Reshaping an antibody interface against a phosphopantetheine-binding protein

The target was a phosphopantetheine-binding protein from Streptosporangiaceae, with this sequence: MTDSGGIVVEPWDDSFETVLRPHLMLLEPGMPIAADLDLREAGLDSLTLIEVLIAIETTYEIEFPDALLTGETFRTPGTLWTAISTIRDVPTGQAAS

Its site spanned helices and loops, where leucines and isoleucines lay among polar, often acidic, residues. The binder was an antibody Fv with a heavy chain (HC) and a light chain (LC), which began as: VH: QVQLQQSGSEMARPGASVKLPCKASGDNFEKLYIHWVKQRHGHGPEWIGNIIIHGSRTNYAEKFKNKVTLTVDRSSRTVYMHLSRLTSEDSAVYYCTRPLPKEKYFYWGQGTSLTVSS VL: DILMTQTPLSLPVSLGDQASISCRSSQNLEDSFADEHVEWYLQRPGQSPKLLIYKISNRFSGVPDRFSGSGSGTDFTLKISRVEAEDLGIYYCFQLYGIFLTFGGGTKLEIK

Backbone model:
């Protein structure tokens, strides 16, 4: 990999991919997790959704609000990371209002 | 091997509360989520809610939000369904169930028969 | 909450008939997990429900070939090619959507 800004750099850290990759059984090993990858086509299913949810909440020390527990949130790595980032940017203790 | 163990029968009086156990066995207790289902005699099953063991996160069907509380005792690997302000309408079989992600279907406890009578 | 609308409520048959039972989910079709997990159960009188079909179309171990499941999107169907006496009872569809479960209201398969 070069240091050029011409290479797409995903917005997340390695922890995100470590959490997500075990649940993407249809993605070839070593293949990059692109932000627009369809997670259902990559092997994520409704029975494993909660395992991914738990792993993310543990890793990032967040709780998904019920409103974000939707298929749109879990459509792609990009939409999922956007949801994680949004939750992390909300100040704790002040979100009560 | 049994993965969800429930009590067979429970009895209570109207107005009381009860606490129905569902003991999970097997690996990865913290990765489980347990659903509860009510089936009254002669009626179809109704989803009550669930508890995600990690963080004890609960979700309830609207009908049951003011009737049911789900809790977990991690030391005994047991989920409890607490039913309050009992009436005869609460007499039913209560199942706990969980998904089996590798098998691709749900495993069901044998059910607890709750009888509420004076 | 997701609703499953099951039809018919009662299905009278003669032994040997074909039977068809339908469930429709109220789920949002734009959701990526919309049709991933649907199960069918049979409850015989005095018994607990027994699994017949999981993941829309897979027969559970020991379930005869005369049972088949199909569907996609919001519409799911259970078919019995030749009804036998042991098939009588009440059928329920079941859907997992995200972390929520819902059941159809049931279809009573009975002798006409």
């Amino acid at each position: 990999m070069t240091d050029s800004g011409g290479i797409v750099v995903e917005p997340w850290d390695d922890s995100f991919e470590t959490v997500l990759r075990p649940h993407l059984m249809l993605l070839e090993p070593g293949m990059p997790i692109a932000a627009d990858l369809d997670l259902r086509e990559a092997g994520l299913d409704s029975l494993t959704l909660i395992e991914v949810l738990i792993a993310i909440e543990t890793t990032y020390e967040i709780e998904f609000p019920d409103a974000l527990l939707t298929g749109e949130t879990f459509r792609t790595p990009g939409t999922l990371w956007t949801a994680i980032s949004t939750i992390r940017d909300v100040p704790t203790g002040q979100a009560a209002s | 091997q049994v993965q969800l163990q429930q009590s067979g029968s429970e009895m209570a009086r109207p107005g009381a509360s009860v606490k129905l156990p569902c003991k999970a066995s097997g690996d990865n207790f913290e990765k489980l989520y347990i659903h509860w289902v009510k089936q009254r005699h002669g009626h179809g099953p109704e989803w009550i809610g669930n508890i995600i063991i990690h963080g004890s996160r609960t979700n309830y069907a609207e009908k049951f939000k003011n009737k049911v509380t789900l809790t977990v005792d991690r030391s005994s690997r047991t989920v409890y369904m607490h039913l309050s302000r009992l009436t005869s309408e609460d007499s039913a079989v209560y199942y706990c169930t969980r998904p089996l992600p590798k098998e691709k279907y749900f495993y069901w406890g044998q059910g607890t028969s709750l009888t509420v009578s004076s | 909450d997701i609703l499953m609308t099951q039809t018919p409520l009662s299905l009278p048959v003669s032994l040997g008939d074909q039977a068809s039972i339908s469930c429709r989910s109220s789920q949002n079709l734009e959701d990526s997990f919309a049709d991933e997990h649907v199960e069918w159960y049979l409850q015989r009188p005095g018994q607990s429900p027994k699994l017949l079909i999981y993941k829309i179309s897979n027969r559970f171990s020991g379930v005869p070939d005369r049972f088949s499941g199909s569907g996609s999107g919001t519409d799911f169907t259970l078919k019995i090619s030749r009804v036998e006496a042991e098939d009588l009872g009440i059928y329920y569809c079941f859907q997992l959507y995200g972390i929520f479960l819902t059941f159809g209201g049931g279809t009573k398969l009975e002798i006409k």

Numbering is sequential along each chain. Binder residues are marked HC or LC, and unmarked residues belong to the target. All structures and binding outcomes described here were computed predictions, not measurements. Each variant was compared with the template, the best design up to that point.

The first variant combined LC A34G and LC I99L, and predicted affinity increased. LC Ala34 had only grazed Arg40, whereas glycine made a backbone hydrogen bond to it, perhaps helped by its flexibility. LC Leu99 lay against Ile50, as isoleucine had. Nearby, LC Asp35 gained a hydrogen bond to Ser46, although HC Arg57 lost its salt bridge with Asp66. Both swaps entered the template.

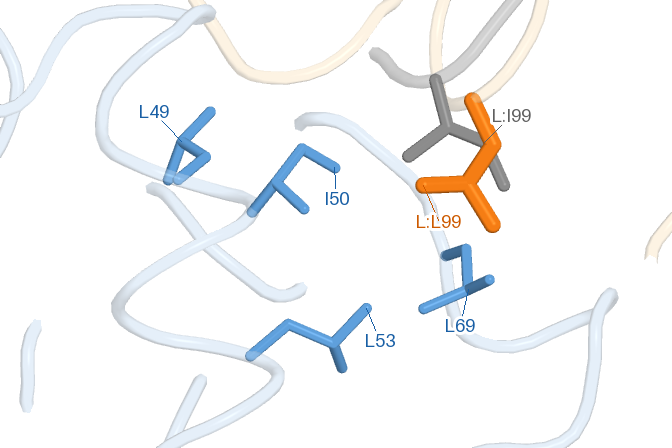
LC I99L near Ile50 and Leu53, with the old side chain gray, the new one orange and target residues blue. Here and below, any dashes link polar atoms that lie close in one sampled model; the description keeps to bonds found in a majority of the models.

A variant with HC Y33M and HC P101Y scored above the template. HC Met33 preserved the contact with Ile50. HC Pro101 had rested on Leu47 and Glu51, and tyrosine reached Ile50 as well, while HC Arg57 regained Asp66. The aromatic ring plausibly covered more hydrophobic surface, though neither swap was tested alone. Both were kept.

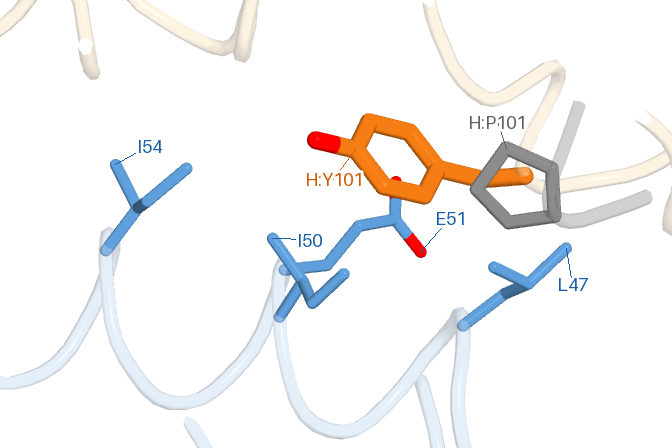
HC P101Y beside Leu47, Ile50, Glu51 and Ile54.

Together, HC N59Q, LC F33W, LC D35K and LC L96D were predicted to be severely damaging. HC residue 59 remained peripheral. Tryptophan spread toward Arg40 and Leu44 but left Leu69 and Thr70, which LC Phe33 had covered. LC Lys35 lost the aspartate's hydrogen bonds to Ser46, and LC Asp96 replaced packing against that serine with a hydrogen bond. Introducing charge at a nonpolar contact may have contributed to the loss. The template stood.

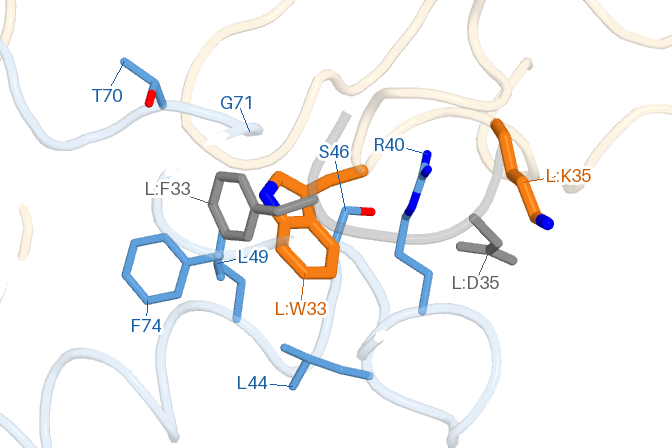
LC F33W and LC D35K near Arg40, Ser46 and Phe74, with the old binder laid onto the new pose.

HC N59K with HC Y105L left predicted affinity essentially unchanged. Unlike asparagine, HC Lys59 formed a salt bridge with Asp66, but HC Arg57 lost its own, suggesting a mere exchange of partners. HC residue 105 only brushed Leu47 in either form. Neither swap was retained.

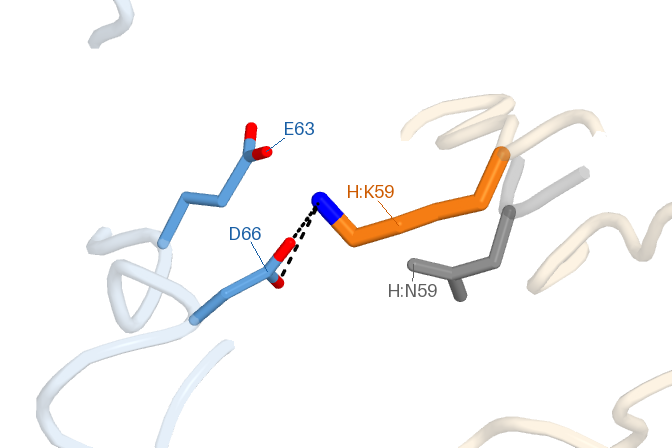
HC N59K beside Glu63 and Asp66.

Pairing HC R57N with LC L96Q was predicted to destabilize the complex greatly. HC Arg57 had formed salt bridges with Glu57, Glu63 and Asp66 and a hydrogen bond to the Phe64 backbone, while LC Leu96 had rested against Ser46. The variant could not be placed reliably and was discarded. A short, neutral asparagine would probably serve that acidic patch poorly.

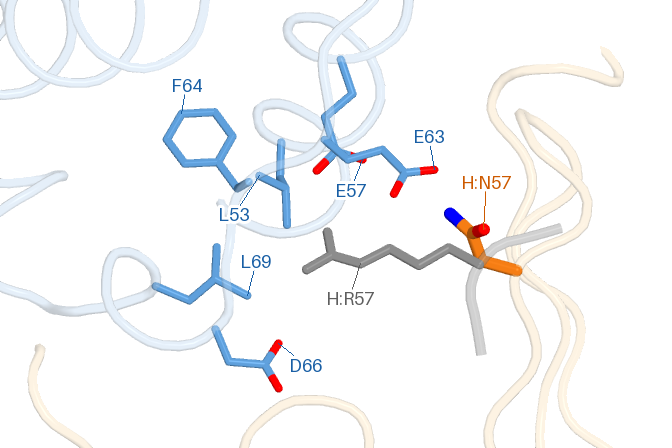
HC R57N near Glu57, Glu63, Phe64 and Asp66.

The single swap LC E36D was predicted to be advantageous. Glutamate had made no consistent contact, but aspartate brought a backbone hydrogen bond with Ser46, and neighboring LC Asp35 gained a salt bridge with Arg40. Since the charge was unchanged, the shorter side chain presumably let the loop fit better. This variant became the template.

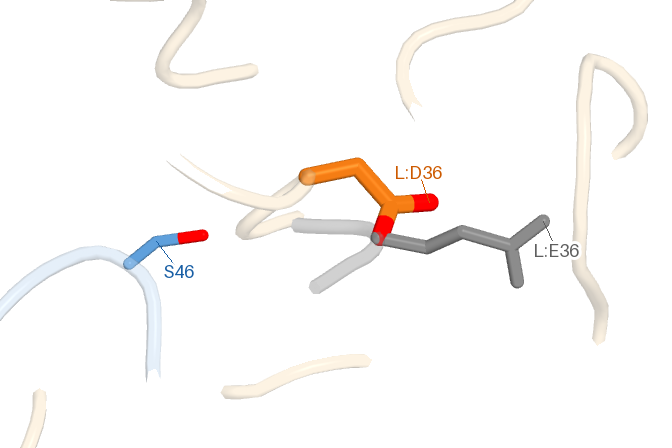
LC E36D beside Ser46.

With HC K31L, HC G55N, LC S32D and LC G34P, the Fv was predicted to bind more tightly. The replaced residues had made little or no contact, and HC Leu31 stayed marginal. HC Asn55, however, hydrogen-bonded to Glu57, as did HC His54 beside it. LC Asp32 engaged Arg40 through a salt bridge and a backbone hydrogen bond. LC Pro34 nestled against Arg40, Asp45, Ser46 and Leu49, with a backbone hydrogen bond to Ser46. Charge pairing and a stiffer loop may both have helped, and all four swaps were carried forward.

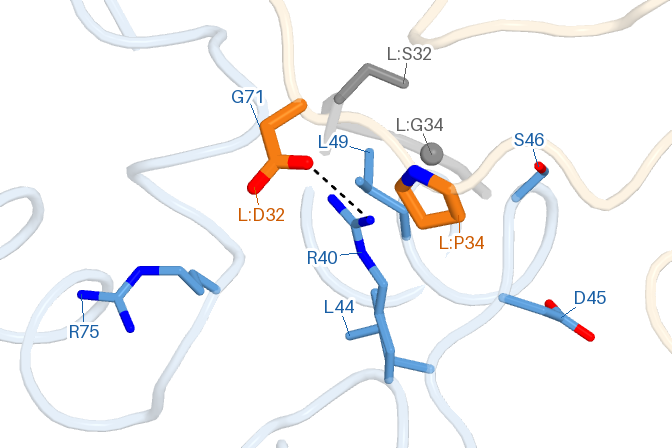
LC G34P and LC S32D near Arg40, Asp45, Ser46 and Leu49, with the old binder laid onto the new pose.

Predicted affinity decreased with LC P34L alone. Although larger, leucine merely skimmed Ser46 and Leu49, and LC Asp32 lost its backbone hydrogen bond to Arg40. Proline's value therefore seemed to lie in its compact ring and constrained backbone more than in hydrophobicity, and it stayed in the template.

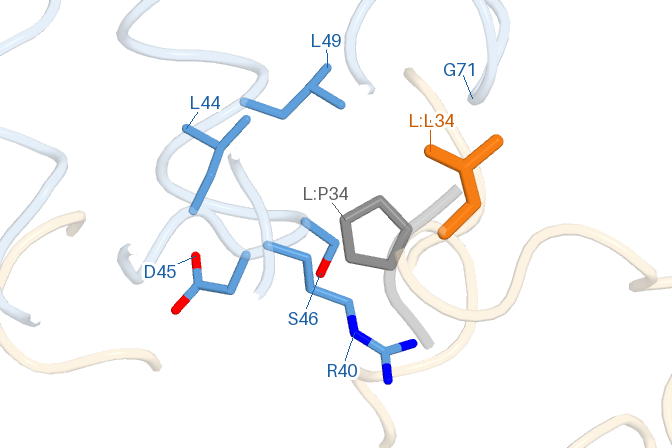
LC P34L near Arg40, Asp45, Ser46 and Leu49.

HC L32I and HC Y101F were predicted to be tolerated, with no clear gain. HC residue 32 lost a glancing contact with Ile54. Phenylalanine covered Leu47, Ile50 and Glu51 just as tyrosine had, implying that the hydroxyl was dispensable. Elsewhere, LC Leu99 gained contact with Ile50, while HC Lys104 lost its salt bridge with Asp45. The template was unchanged.

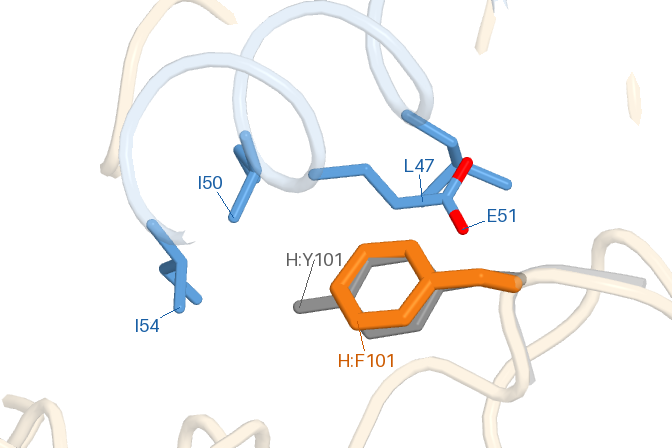
HC Y101F beside Leu47, Ile50 and Glu51.

A variant carrying HC E30F, HC H54N, HC K104I and HC Y105Q scored far below the template. HC Glu30 and HC Tyr105 had been peripheral, but HC His54 had hydrogen-bonded to Glu57, and HC Lys104 had paired with Asp45 while leaning on Leu47. Removing these partners of acidic residues was a plausible cause, though no dependable pose emerged to show it. The swaps were dropped.

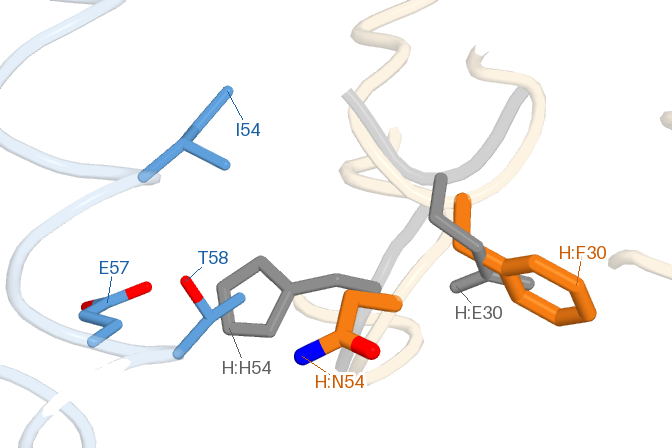
HC H54N and HC E30F near Ile54, Glu57 and Thr58, with the variant laid onto the earlier design's pose.

Combining HC L31I, HC Y101D, LC P34A and LC D36E decreased predicted affinity sharply. HC Ile31 gained packing against Ile54. HC Asp101 found hydrogen bonds to His23 and Thr48, but abandoned Leu47 and Ile50 and brought negative charge near Asp45 and Glu51. LC Ala34 retained much of proline's packing, whereas LC Glu36 lost the hydrogen bonds to Ser46. Repulsion and lost contacts probably outweighed the gains, and the variant was set aside.

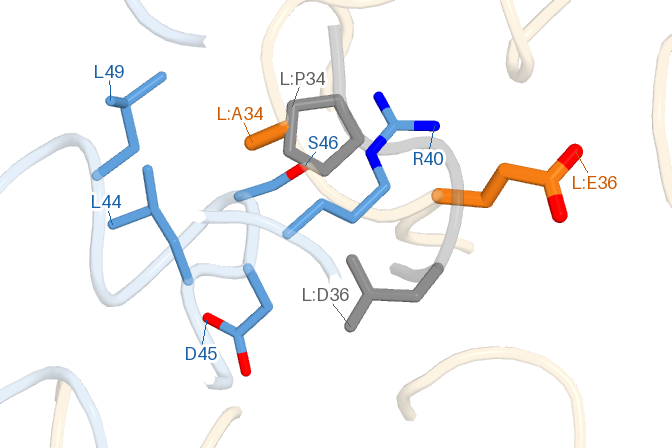
LC P34A and LC D36E near Arg40, Asp45, Ser46 and Leu49.

LC K55R scored level with the template. Arginine reproduced lysine's salt bridge with Asp45, suggesting that either positive group could serve. Lysine was kept.

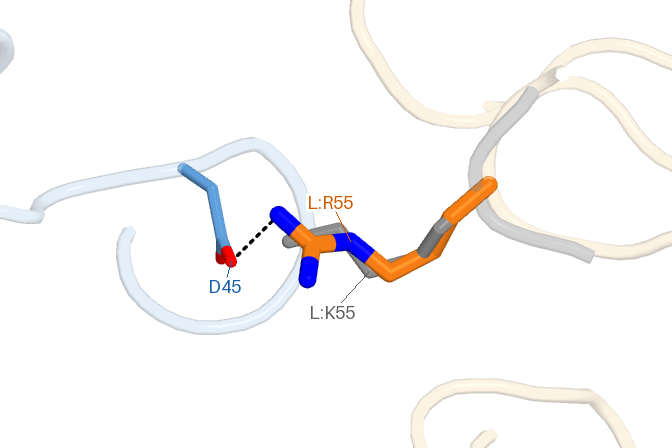
LC K55R beside Asp45.

An Fv with HC R57L, HC K104Y, LC D36Q and LC K55H was predicted to bind much more weakly. These swaps removed the arginine facing Glu57 and Asp66, the lysines paired with Asp45, and the aspartate bonded to Ser46. The new contacts could not be resolved, but losing so much positive charge opposite an acidic surface was a likely cause. None was adopted.

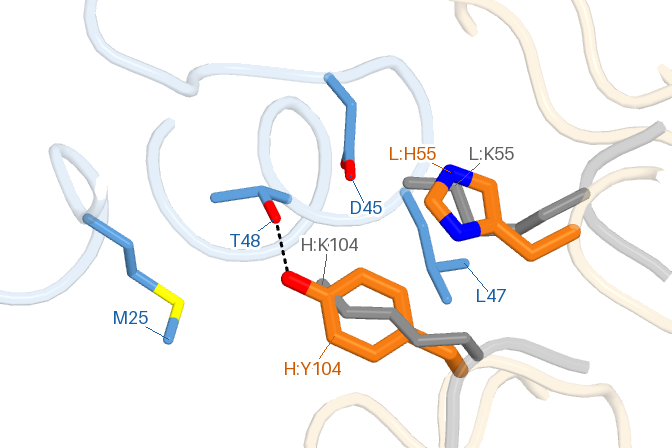
HC K104Y and LC K55H near Asp45, Leu47 and Thr48.

HC L32R, HC M33L, HC R57Y and LC F33M were jointly predicted to be highly damaging. HC Leu32 had scarcely met the target, but HC Met33 had covered Ile50, HC Arg57 had held the acidic patch, and LC Phe33 had lain against Leu49 and the loop from Leu69 to Gly71. With the new pose uncertain, the loss could not be apportioned. The template remained.

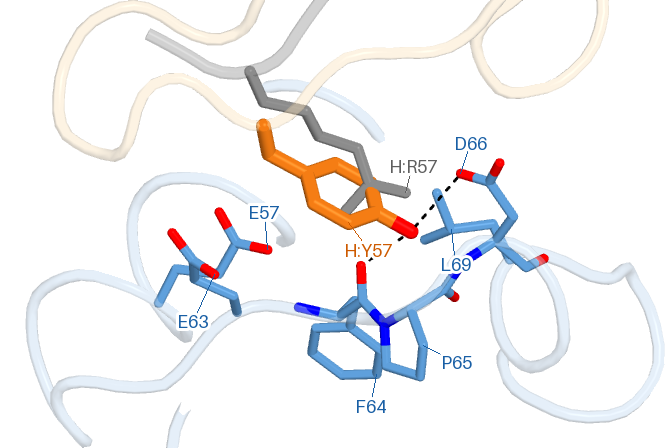
HC R57Y near Glu57, Phe64 and Asp66.

The pair HC N55H and HC R57M was predicted to destabilize the complex markedly. Histidine preserved asparagine's hydrogen bond to Glu57, and both new residues touched Glu63. Methionine, however, lacked arginine's salt bridges and its hydrogen bond to the Phe64 backbone. A long side chain apparently could not substitute for the charged group, and the pair was rejected.

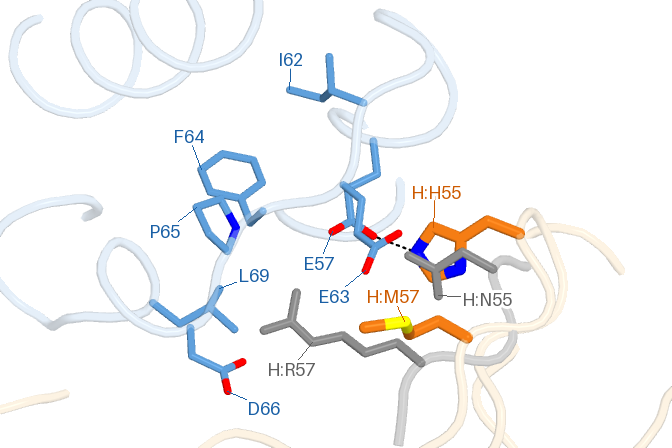
HC R57M and HC N55H near Glu57, Glu63, Phe64 and Asp66.

On its own, HC Y101G caused a large decrease in predicted affinity. Glycine hardly reached Leu47 and Glu51 and left Ile50 altogether, and some LC contacts with Arg40 and Ser46 also disappeared. The ring thus appeared both to cover the hydrophobic patch and to help seat the whole Fv. Tyrosine was retained.

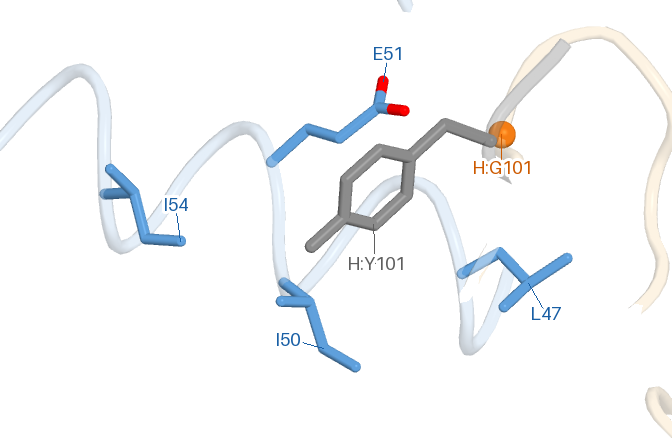
HC Y101G beside Leu47, Ile50, Glu51 and Ile54.

The best design overall was the seventh variant, which scored far above the start and had a confidently predicted interface. It carried HC K31L, Y33M, G55N and P101Y, together with LC S32D, A34P, E36D and I99L: VH: QVQLQQSGSEMARPGASVKLPCKASGDNFELLMIHWVKQRHGHGPEWIGNIIIHNSRTNYAEKFKNKVTLTVDRSSRTVYMHLSRLTSEDSAVYYCTRPLYKEKYFYWGQGTSLTVSS VL: DILMTQTPLSLPVSLGDQASISCRSSQNLEDDFPDDHVEWYLQRPGQSPKLLIYKISNRFSGVPDRFSGSGSGTDFTLKISRVEAEDLGIYYCFQLYGLFLTFGGGTKLEIK

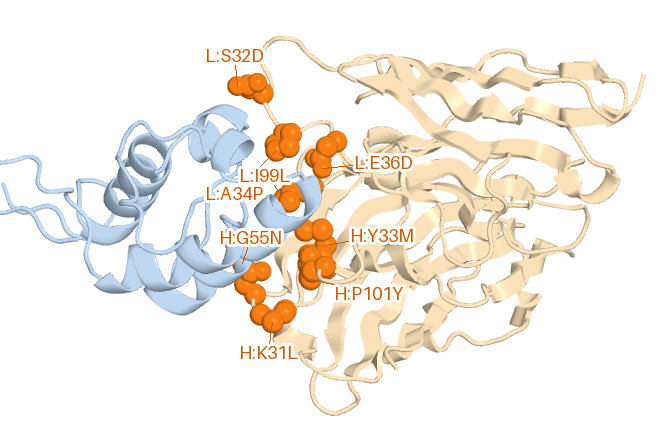
The final complex, with the target pale blue, the binder pale orange and side chains that differ from the start as orange spheres.

Against this target, the predictions favored a nonpolar center flanked by complementary charges. Leu47 and Ile50 were best covered by an aromatic ring at HC 101, either tyrosine or phenylalanine, alongside HC Met33 and LC Leu96. The patch around Glu57 and Asp66 suited arginine at HC 57, with hydrogen-bonding side chains at HC 54 and HC 55. Every variant lacking that arginine scored far lower, although each carried other swaps. Asp45 was met by HC Lys104 and either lysine or arginine at LC 55. Around Arg40, Ser46 and Leu49, the preferred loop held aspartate at LC 32, phenylalanine at LC 33, proline at LC 34 and aspartate at LC 36. The predictions argued against glycine or aspartate at HC 101, leucine at LC 34, the longer glutamate at LC 36, and stripping away the positive charges that faced the target's acidic residues.